# Designing a minibinder against UreE

The starting design is an 89-residue minibinder that lays two helices against the urease accessory protein UreE from Acidobacteriota, possibly a single domain of it. All structures and binding effects here come from computation, and none has been measured.

Target sequence: MEMFRTLVKTDALAVENRMVAVRYFELRTLRGARRYSAEILLGPGDRIILDDDSVTNLEARTTCLVPATLHSRMLARAVAAA

Starting design: EEEEEEEERRRRRIRRLLIAAMRALIPLQELGGGDPDIRRYFLREAAFLLRAMKKYYRLLKEKGADEDEIAELRSLKKFFKRYVKKVKN

Folding the sequences together gives this model.
């Protein structure tokens, strides 16, 4: 028996005219322990999941990770097309 | 004339994206540096960015770009390569 997963926050991050959805979840065990998870939806079948004890830490990491990933991918395409 | 201006726009876009990617990766590592998953992710993306810098450097030399532009890229690559090496240690 796993645990209860509750959506606590949804966010959308804009990078270079793309919108990236982020969903934050609270994970509770039967013993009351709490963890948090962020699901970052980069595209169809393309997502990153981060776990942390703090939603604030997840938000900070997500805010950095999404632009880093998208700019790297845009750069790769721009360099390859050149 | 129009081809030349489009090529310049393309080079400016690549430079902007390269700086943006680097500026985003460093805070990611500084904020999450103790998390092995973030460190692993950072190292993967950093290696990709360094490879892109190398490819872009070759492009600038092939196109006869201004020496100041080439020197700037060389400095950025050297700086970031040093940073990545520090993170690996």
């Amino acid at each position: 028996m796993e645990m209860f997963r509750t959506l606590v926050k949804t966010d959308a991050l804009a990078v270079e005219n793309r919108m990236v959805a982020v969903r934050y979840f609270e994970l509770r065990t039967l013993r009351g322990a709490r963890r948090y998870s962020a699901e970052i939806l980069l595209g169809p079948g393309d997502r990153i999941i981060l776990d942390d004890d703090s939603v604030t830490n997840l938000e900070a990491r997500t805010t950095c990770l999404v632009p880093a990933t998208l700019h790297s991918r845009m750069l790769a395409r721009a360099v390859a097309a050149a | 004339e129009e081809e030349e201006e489009e090529e310049e726009r393309r080079r400016r876009r690549i430079r902007r994206l390269l700086i943006a990617a680097m500026r985003a990766l460093i805070p990611l590592q500084e904020l999450g540096g103790g998390d092995p998953d973030i460190r692993r992710y950072f190292l993967r993306e950093a290696a990709f960015l360094l490879r892109a810098m190398k490819k872009y450097y070759r492009l600038l030399k092939e196109k006869g770009a201004d020496e100041d532009e080439i020197a700037e890229l060389r400095s950025l690559k050297k700086f970031f390569k040093r940073y990545v090496k520090k993170v690996k240690n």

The binder's first helix follows a helical stretch of the target, from Arg10 against target Ala82 to Leu31 against target Cys64. Its second helix returns alongside, with Tyr41 on target Leu65 and Ala52 on target Leu75. Binder Arg16 and Asp35 form salt bridges with target Glu16 and Arg61, respectively.

Each step makes replacements in the binder and is compared with the reference, the best design up to that point.

## 1. A52K

A52K probably leaves the binder holding the target far less tightly, so the starting design remains the reference. Ala52, in the second helix, rests against target Leu75, while the lysine variant has no reliable pose. A long, charged side chain is plausibly hard to accommodate against this nonpolar surface.

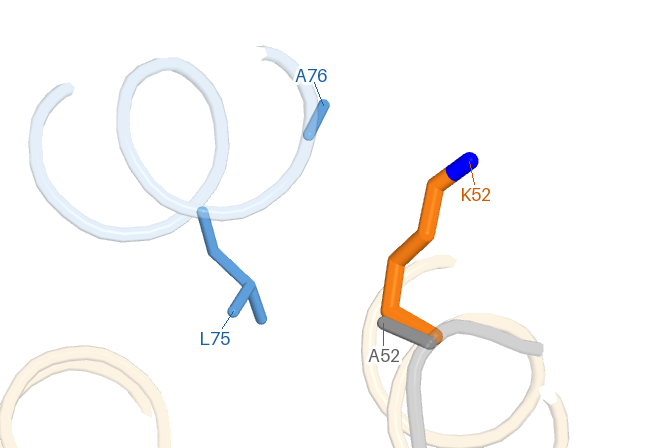
A52K beside target Leu75 and Ala76, with the old side chain gray, the new one orange and the target's residues blue. Here and below, any dashes link polar atoms that lie close in one sampled model; the text follows the consensus of the predictions, so the two can differ.

## 2. P27N/D37Q

P27N/D37Q yields a stronger predicted binder, which becomes the reference. Position 27, in the first helix, only grazes target Cys64 either way. In the second helix, Asp37 has no lasting contact, but Gln37 lies against target Leu50 and hydrogen-bonds to the backbone of target Asp51. Binder Asp35 also settles against target Arg61, while binder Phe48 leaves target Ala76.

A neutral amide should suit this acidic strand region, and removing proline may steady the helix. The step cannot separate these effects.

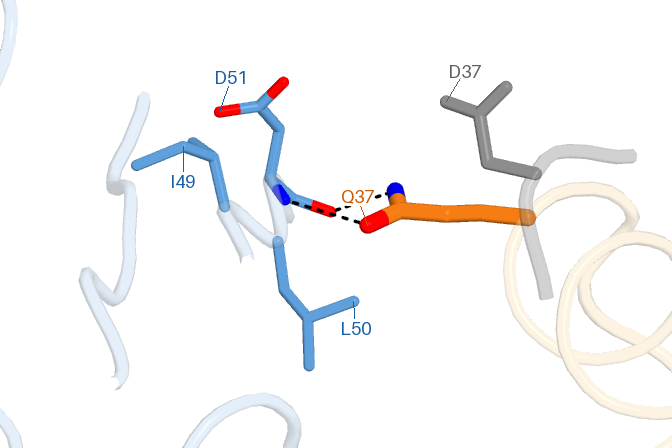
D37Q with target Ile49, Leu50 and Asp51.

## 3. L49T/A52S

With the reference as the baseline, L49T/A52S sharply lowers predicted affinity and is discarded. In the second helix, Leu49 brushes target Leu75 and Ala52 sits against it. The variant cannot be placed with confidence. Putting a hydroxyl against leucine at position 52 may be costly, but neither replacement is tested alone here.

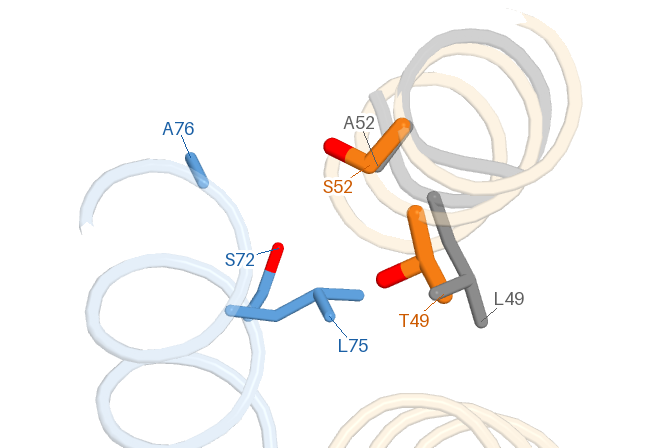
L49T/A52S overlaid on the earlier design's pose, with target Ser72, Leu75 and Ala76.

## 4. Y56F/K63R

Y56F/K63R is likely on par with the reference, which stays. Both positions lie late in the second helix. Phe56 loses the tyrosine's faint contact with target Val79, while Arg63 just reaches target Ala82, where lysine has no stable contact. These conservative changes at the rim appear to matter little.

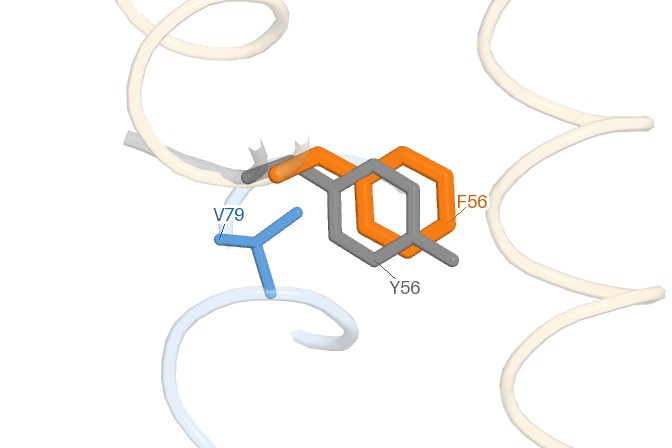
Y56F near target Val79.

## 5. L31Q

L31Q probably makes the binder grip the target more tightly, and it is carried forward. Leu31, at the end of the first helix, touches target Ala60 and Cys64, whereas glutamine keeps only Cys64. The contacts do not explain the gain, though a polar side chain may suit this edge of the interface.

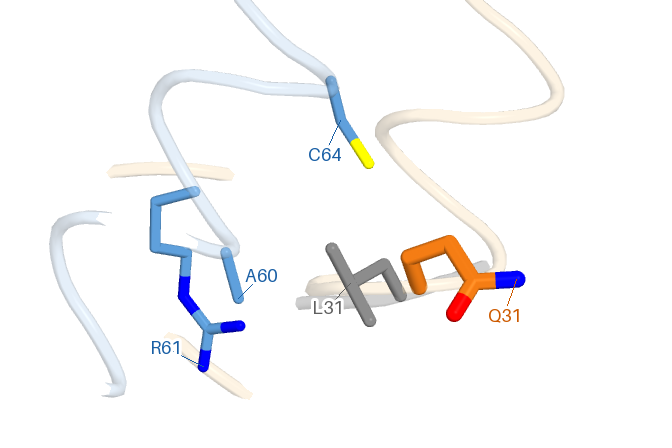
L31Q with target Ala60, Arg61 and Cys64.

## 6. R16H

R16H leaves an equally good binder by prediction and is not adopted. The salt bridge from Arg16 in the first helix to target Glu16 gives way to a hydrogen bond and close packing from histidine. Binder Leu59 also loses touch with target Ala82. A neutral polar contact seems able to stand in for the charge pair.

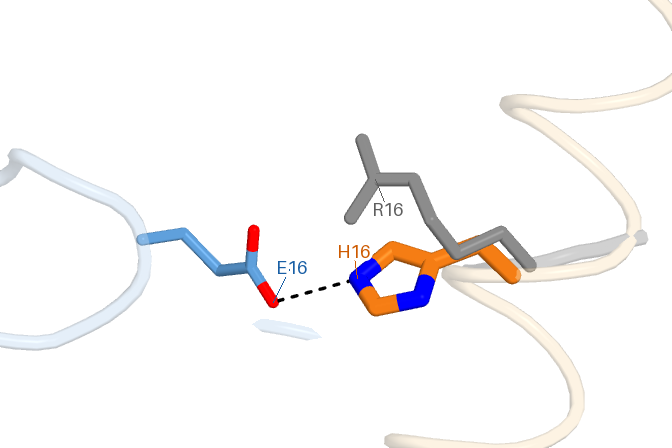
R16H facing target Glu16.

## 7. R10F

Against the reference, R10F lowers predicted affinity, so Arg10 stays. Both side chains meet target Ala82 from early in the first helix, and the variant adds contact between binder Ile14 and target Leu75. The contacts give no reason for the loss, but a rigid ring may fit poorly at the target's tip.

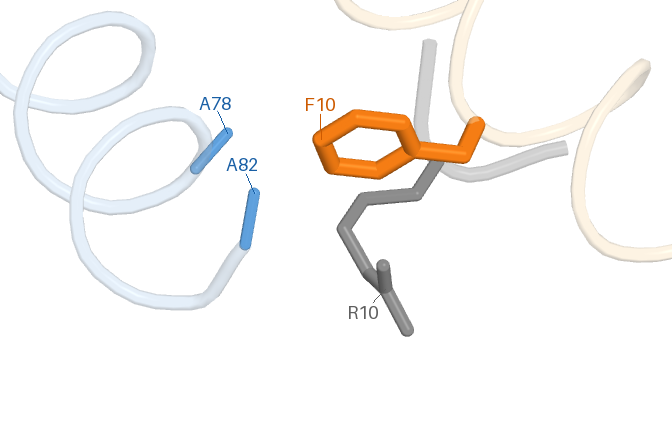
R10F near target Ala78 and Ala82.

## 8. A24V/F48R

A24V/F48R is likely a much poorer binder than the reference and is dropped. Val24, in the first helix, touches target Pro67 and Ala68 just as alanine does, and binder Tyr56 gains contact with target Val79. In the second helix, Phe48 has no lasting contact, while Arg48 brings positive charge close to target Arg73. Repulsion there or crowding by the branched valine could each contribute.

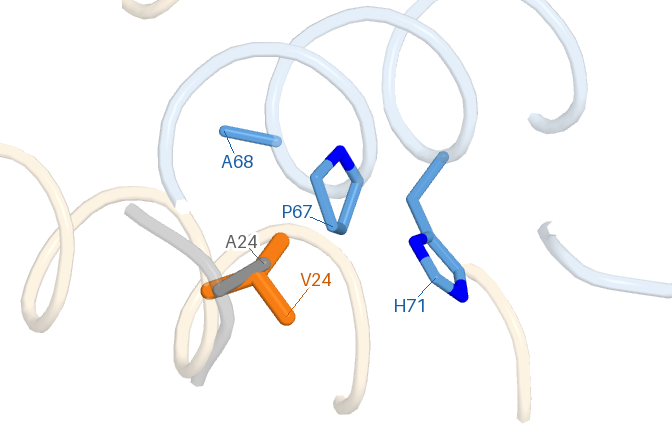
A24V with target Pro67, Ala68 and His71.

## 9. L17I/Q37G

L17I/Q37G probably loosens the binder's hold greatly, and the reference stands. Ile17, in the first helix, keeps leucine's contacts with target Met74 and Leu75, although binder Ile14 loses target Val79. Gly37 gives up both the packing against target Leu50 and the hydrogen bond to the backbone of target Asp51. Losing that anchor is a plausible cause, but isoleucine's different shape may share the blame.

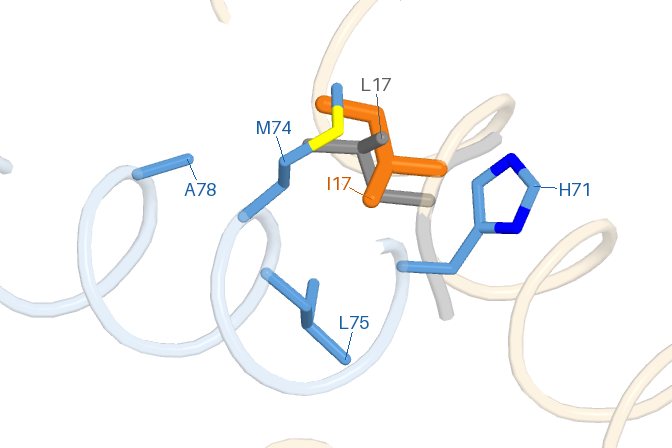
L17I with target His71, Met74, Leu75 and Ala78.

## 10. A20P/I38M

A20P/I38M gives a weaker predicted binder and is set aside. Position 20 still meets target His71, and position 38, in the second helix, still meets target Arg61. Binder Ile14 gains target Leu75, and binder Asp35 moves away from the like-charged target Asp52. None of this explains the decline. Proline lacks a backbone hydrogen-bond donor and may distort the first helix, though it is not tested alone.

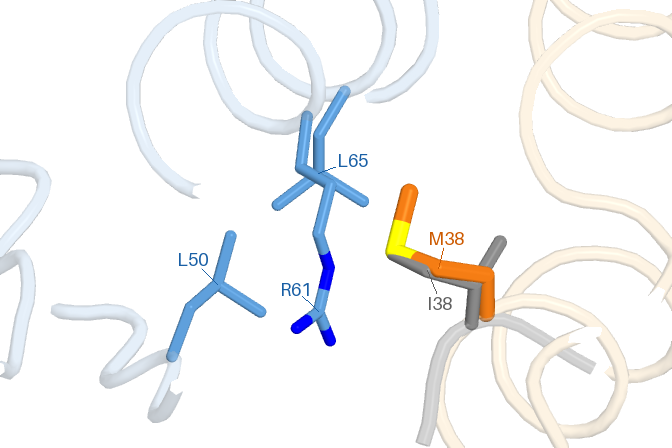
I38M with target Leu50, Arg61 and Leu65.

## 11. R10M/F48N

Relative to the reference, R10M/F48N raises predicted affinity, and both replacements are kept. Met10 retains the contact with target Ala82, and Asn48 lightly touches target Ser72 where phenylalanine has no steady partner. Binder Tyr41 trades its hydrogen bond to target Thr69 for packing against target Leu50. Binder Tyr56 gains target Val79, while binder Leu59 loses target Ala82.

Flexible, nonpolar methionine may suit the alanine-rich tip, and asparagine removes an apparently idle aromatic ring. Either could account for the gain.

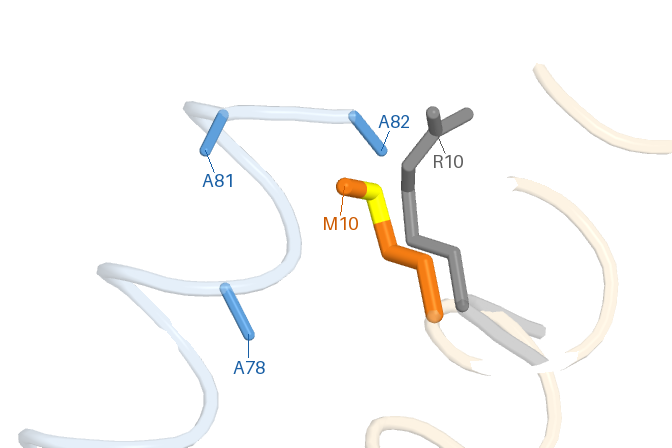
R10M near target Ala78, Ala81 and Ala82.

## 12. L28V/E45H

L28V/E45H is likely far poorer than the reference and is not retained. Leu28, in the first helix, spans target Cys64, Leu65 and Ala68, and Glu45, in the second, hydrogen-bonds to target Ser72. No dependable pose emerges for the variant. Valine may be too short for leucine's site, or histidine may sit badly near Ser72, but the cause is unresolved.

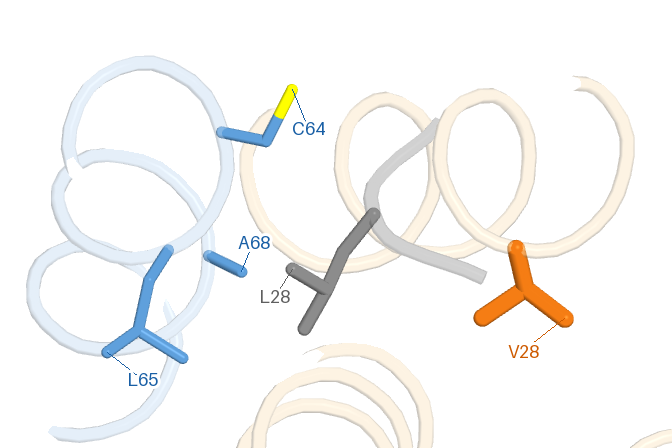
L28V overlaid on the earlier design's pose, with target Cys64, Leu65 and Ala68.

## 13. N27P/Q37D

N27P/Q37D probably leaves the binder attached much less tightly, so Asn27 and Gln37 remain. This reverses step 2. Position 27 still only skims target Cys64, but binder Gln31 loses its contact with that cysteine. Asp37 keeps neither the packing against target Leu50 nor the bond to the backbone of target Asp51. The result supports the earlier pair without dividing the credit.

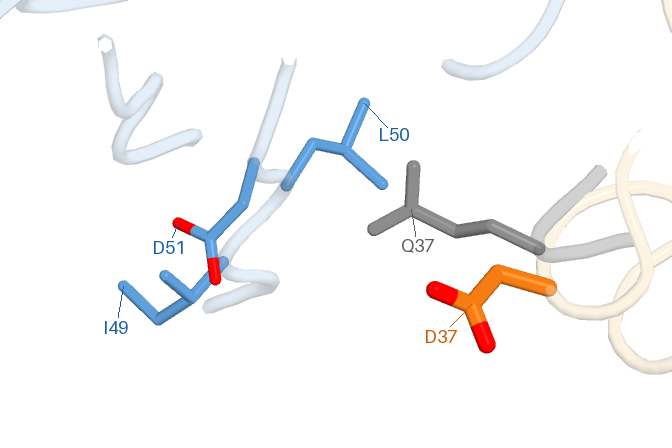
Q37D with target Ile49, Leu50 and Asp51.

## 14. L49T

L49T produces a stronger predicted binder and becomes the reference. Leucine's marginal contact with target Leu75 is exchanged for a hydrogen bond from threonine to target Ser72. Binder Gln37 adds a bond to the backbone of target Ile49, while binder Glu45 gains packing against target Thr69 and a backbone hydrogen bond with Ser72.

The smaller, polar side chain seems to let the second helix seat more closely. This casts suspicion on A52S in step 3, although the surrounding sequence has changed since then.

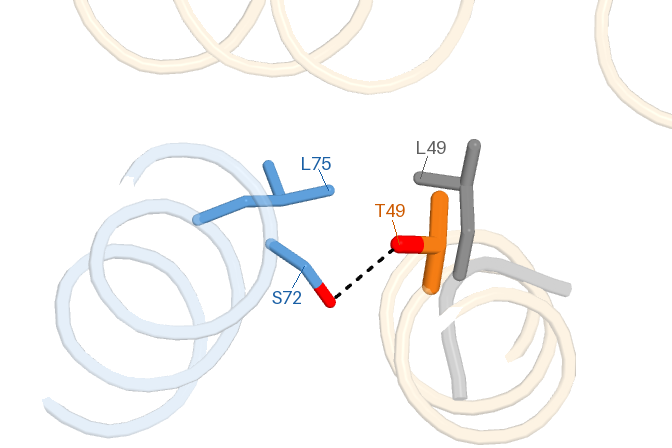
L49T with target Ser72 and Leu75.

## 15. A24S

A24S keeps predicted affinity at about the reference's level, and alanine is retained. Serine lies against target Pro67 and Ala68 in the same way. Small size may matter more here than strict nonpolarity, which would fit the poor showing of the valine-containing pair in step 8.

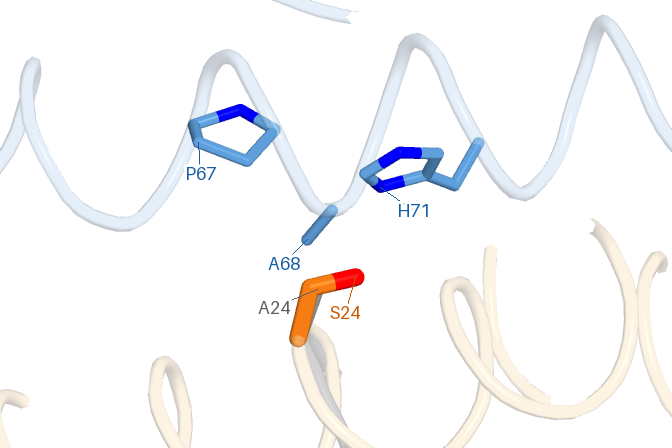
A24S with target Pro67, Ala68 and His71.

## 16. L28E

L28E is likely a match for the reference, and leucine stays. Glutamate preserves the contacts with target Cys64, Leu65 and Ala68. Binder Gln37 gains packing against target Asp51 but loses its bond to the backbone of target Ile49. Glutamate's methylene groups can apparently substitute for leucine, suggesting that reach matters more than charge at this position.

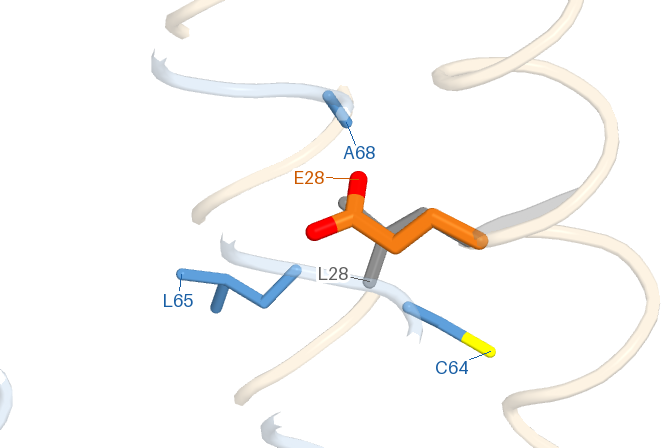
L28E with target Cys64, Leu65 and Ala68.

## 17. E45D/A52V

E45D/A52V probably leaves the binder holding on just as tightly, and it is not taken forward. Asp45 loses glutamate's salt bridge to target Arg73 and its side-chain bond to target Ser72. It keeps the backbone bond with Ser72 and the packing against target Thr69, and adds a hydrogen bond to that threonine.

Val52 extends alanine's contact with target Leu75 to Ala76 and Val79. Position 52 thus seems to have room for modest nonpolar bulk, although a gain at one site could mask a loss at the other.

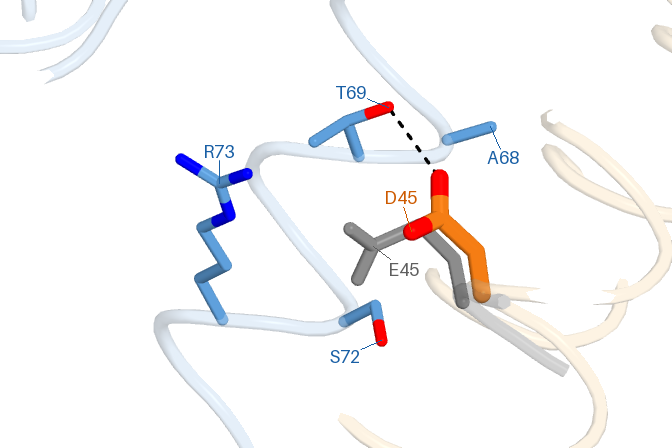
E45D with target Ala68, Thr69, Ser72 and Arg73.

## 18. E45Y/K55R

E45Y/K55R gives a binder predicted to be about as good, so the reference is unchanged. Tyr45 lies against target Thr69 and Ser72 and keeps the backbone bond with Ser72, but loses glutamate's side-chain hydrogen bond and salt bridge. Arg55, in the second helix, meets target Val79 as lysine does. Binder Gln37 loses its bond to the backbone of target Ile49. Again, the salt bridge to target Arg73 looks dispensable.

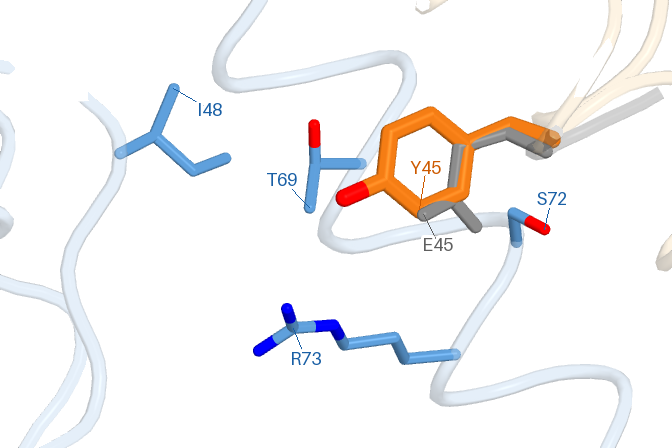
E45Y with target Ile48, Thr69, Ser72 and Arg73.

## 19. Q37D

Compared with the reference, Q37D lowers predicted affinity, so glutamine is kept. Aspartate loses the hydrogen bonds to the backbone of target Ile49 and Asp51, along with the packing against target Leu50. Binder Asp35 also stops packing against target Arg61.

This isolates the value of Gln37. Aspartate is shorter, cannot donate those bonds and may be repelled by target Asp51 and Asp52. The larger loss in step 13 hints that Pro27 carries its own cost, though the backgrounds differ.

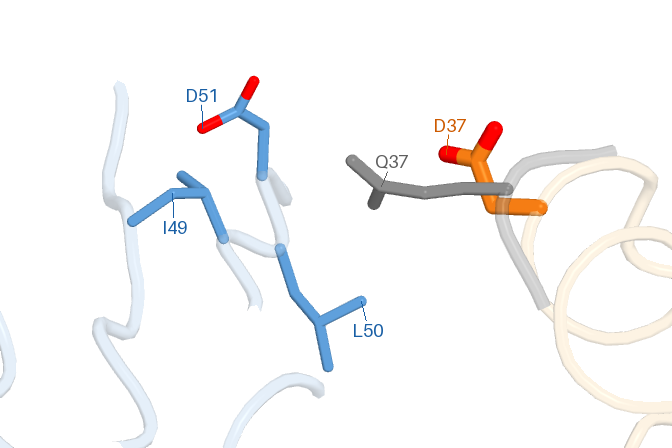
Q37D beside target Ile49, Leu50 and Asp51.

## The final design

The best design is the one from step 14. It carries R10M/P27N/L31Q/D37Q/F48N/L49T, has a confidently modelled interface and is predicted to bind far better than the starting design.

Final sequence: EEEEEEEERMRRRIRRLLIAAMRALINLQEQGGGDPQIRRYFLREAANTLRAMKKYYRLLKEKGADEDEIAELRSLKKFFKRYVKKVKN

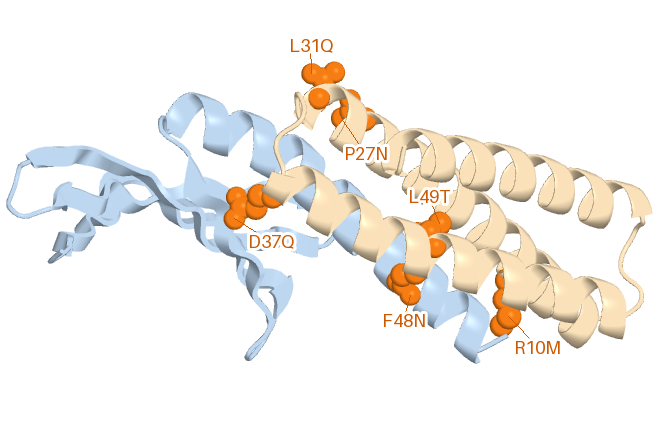
The final complex, with the target pale blue, the binder pale orange and side chains that differ from the start as orange spheres.

## What the target wants

The predictions favor mostly nonpolar packing along the target's helix from Cys64 to Ala82. Binder Ile14, Leu17, Leu18, Leu25 and Leu28 supply much of it, with alanines at 20, 21 and 24 where the helices approach closely, though several of these are never varied. Position 24 tolerates serine, and position 28 tolerates glutamate. Position 52 appears to need a compact nonpolar residue, alanine or valine, against target Leu75.

The best-supported polar contacts come from Gln37, which bonds to the backbone of the target strand at Ile49 and Asp51, and Thr49, which bonds to target Ser72. Binder Tyr41 packs between that strand and the target's helix. Glutamine is preferred to leucine at 31, and Met10 with Asn48 is favored as a pair. The salt bridges from binder positions 16 and 45 seem replaceable.

The predictions argue against lysine at 52, aspartate at 37 and phenylalanine at 10. Evidence from paired replacements also suggests caution with proline in the first helix, branching at 17, 24 or 28, glycine at 37, serine at 52 and positive charge at 48 near target Arg73.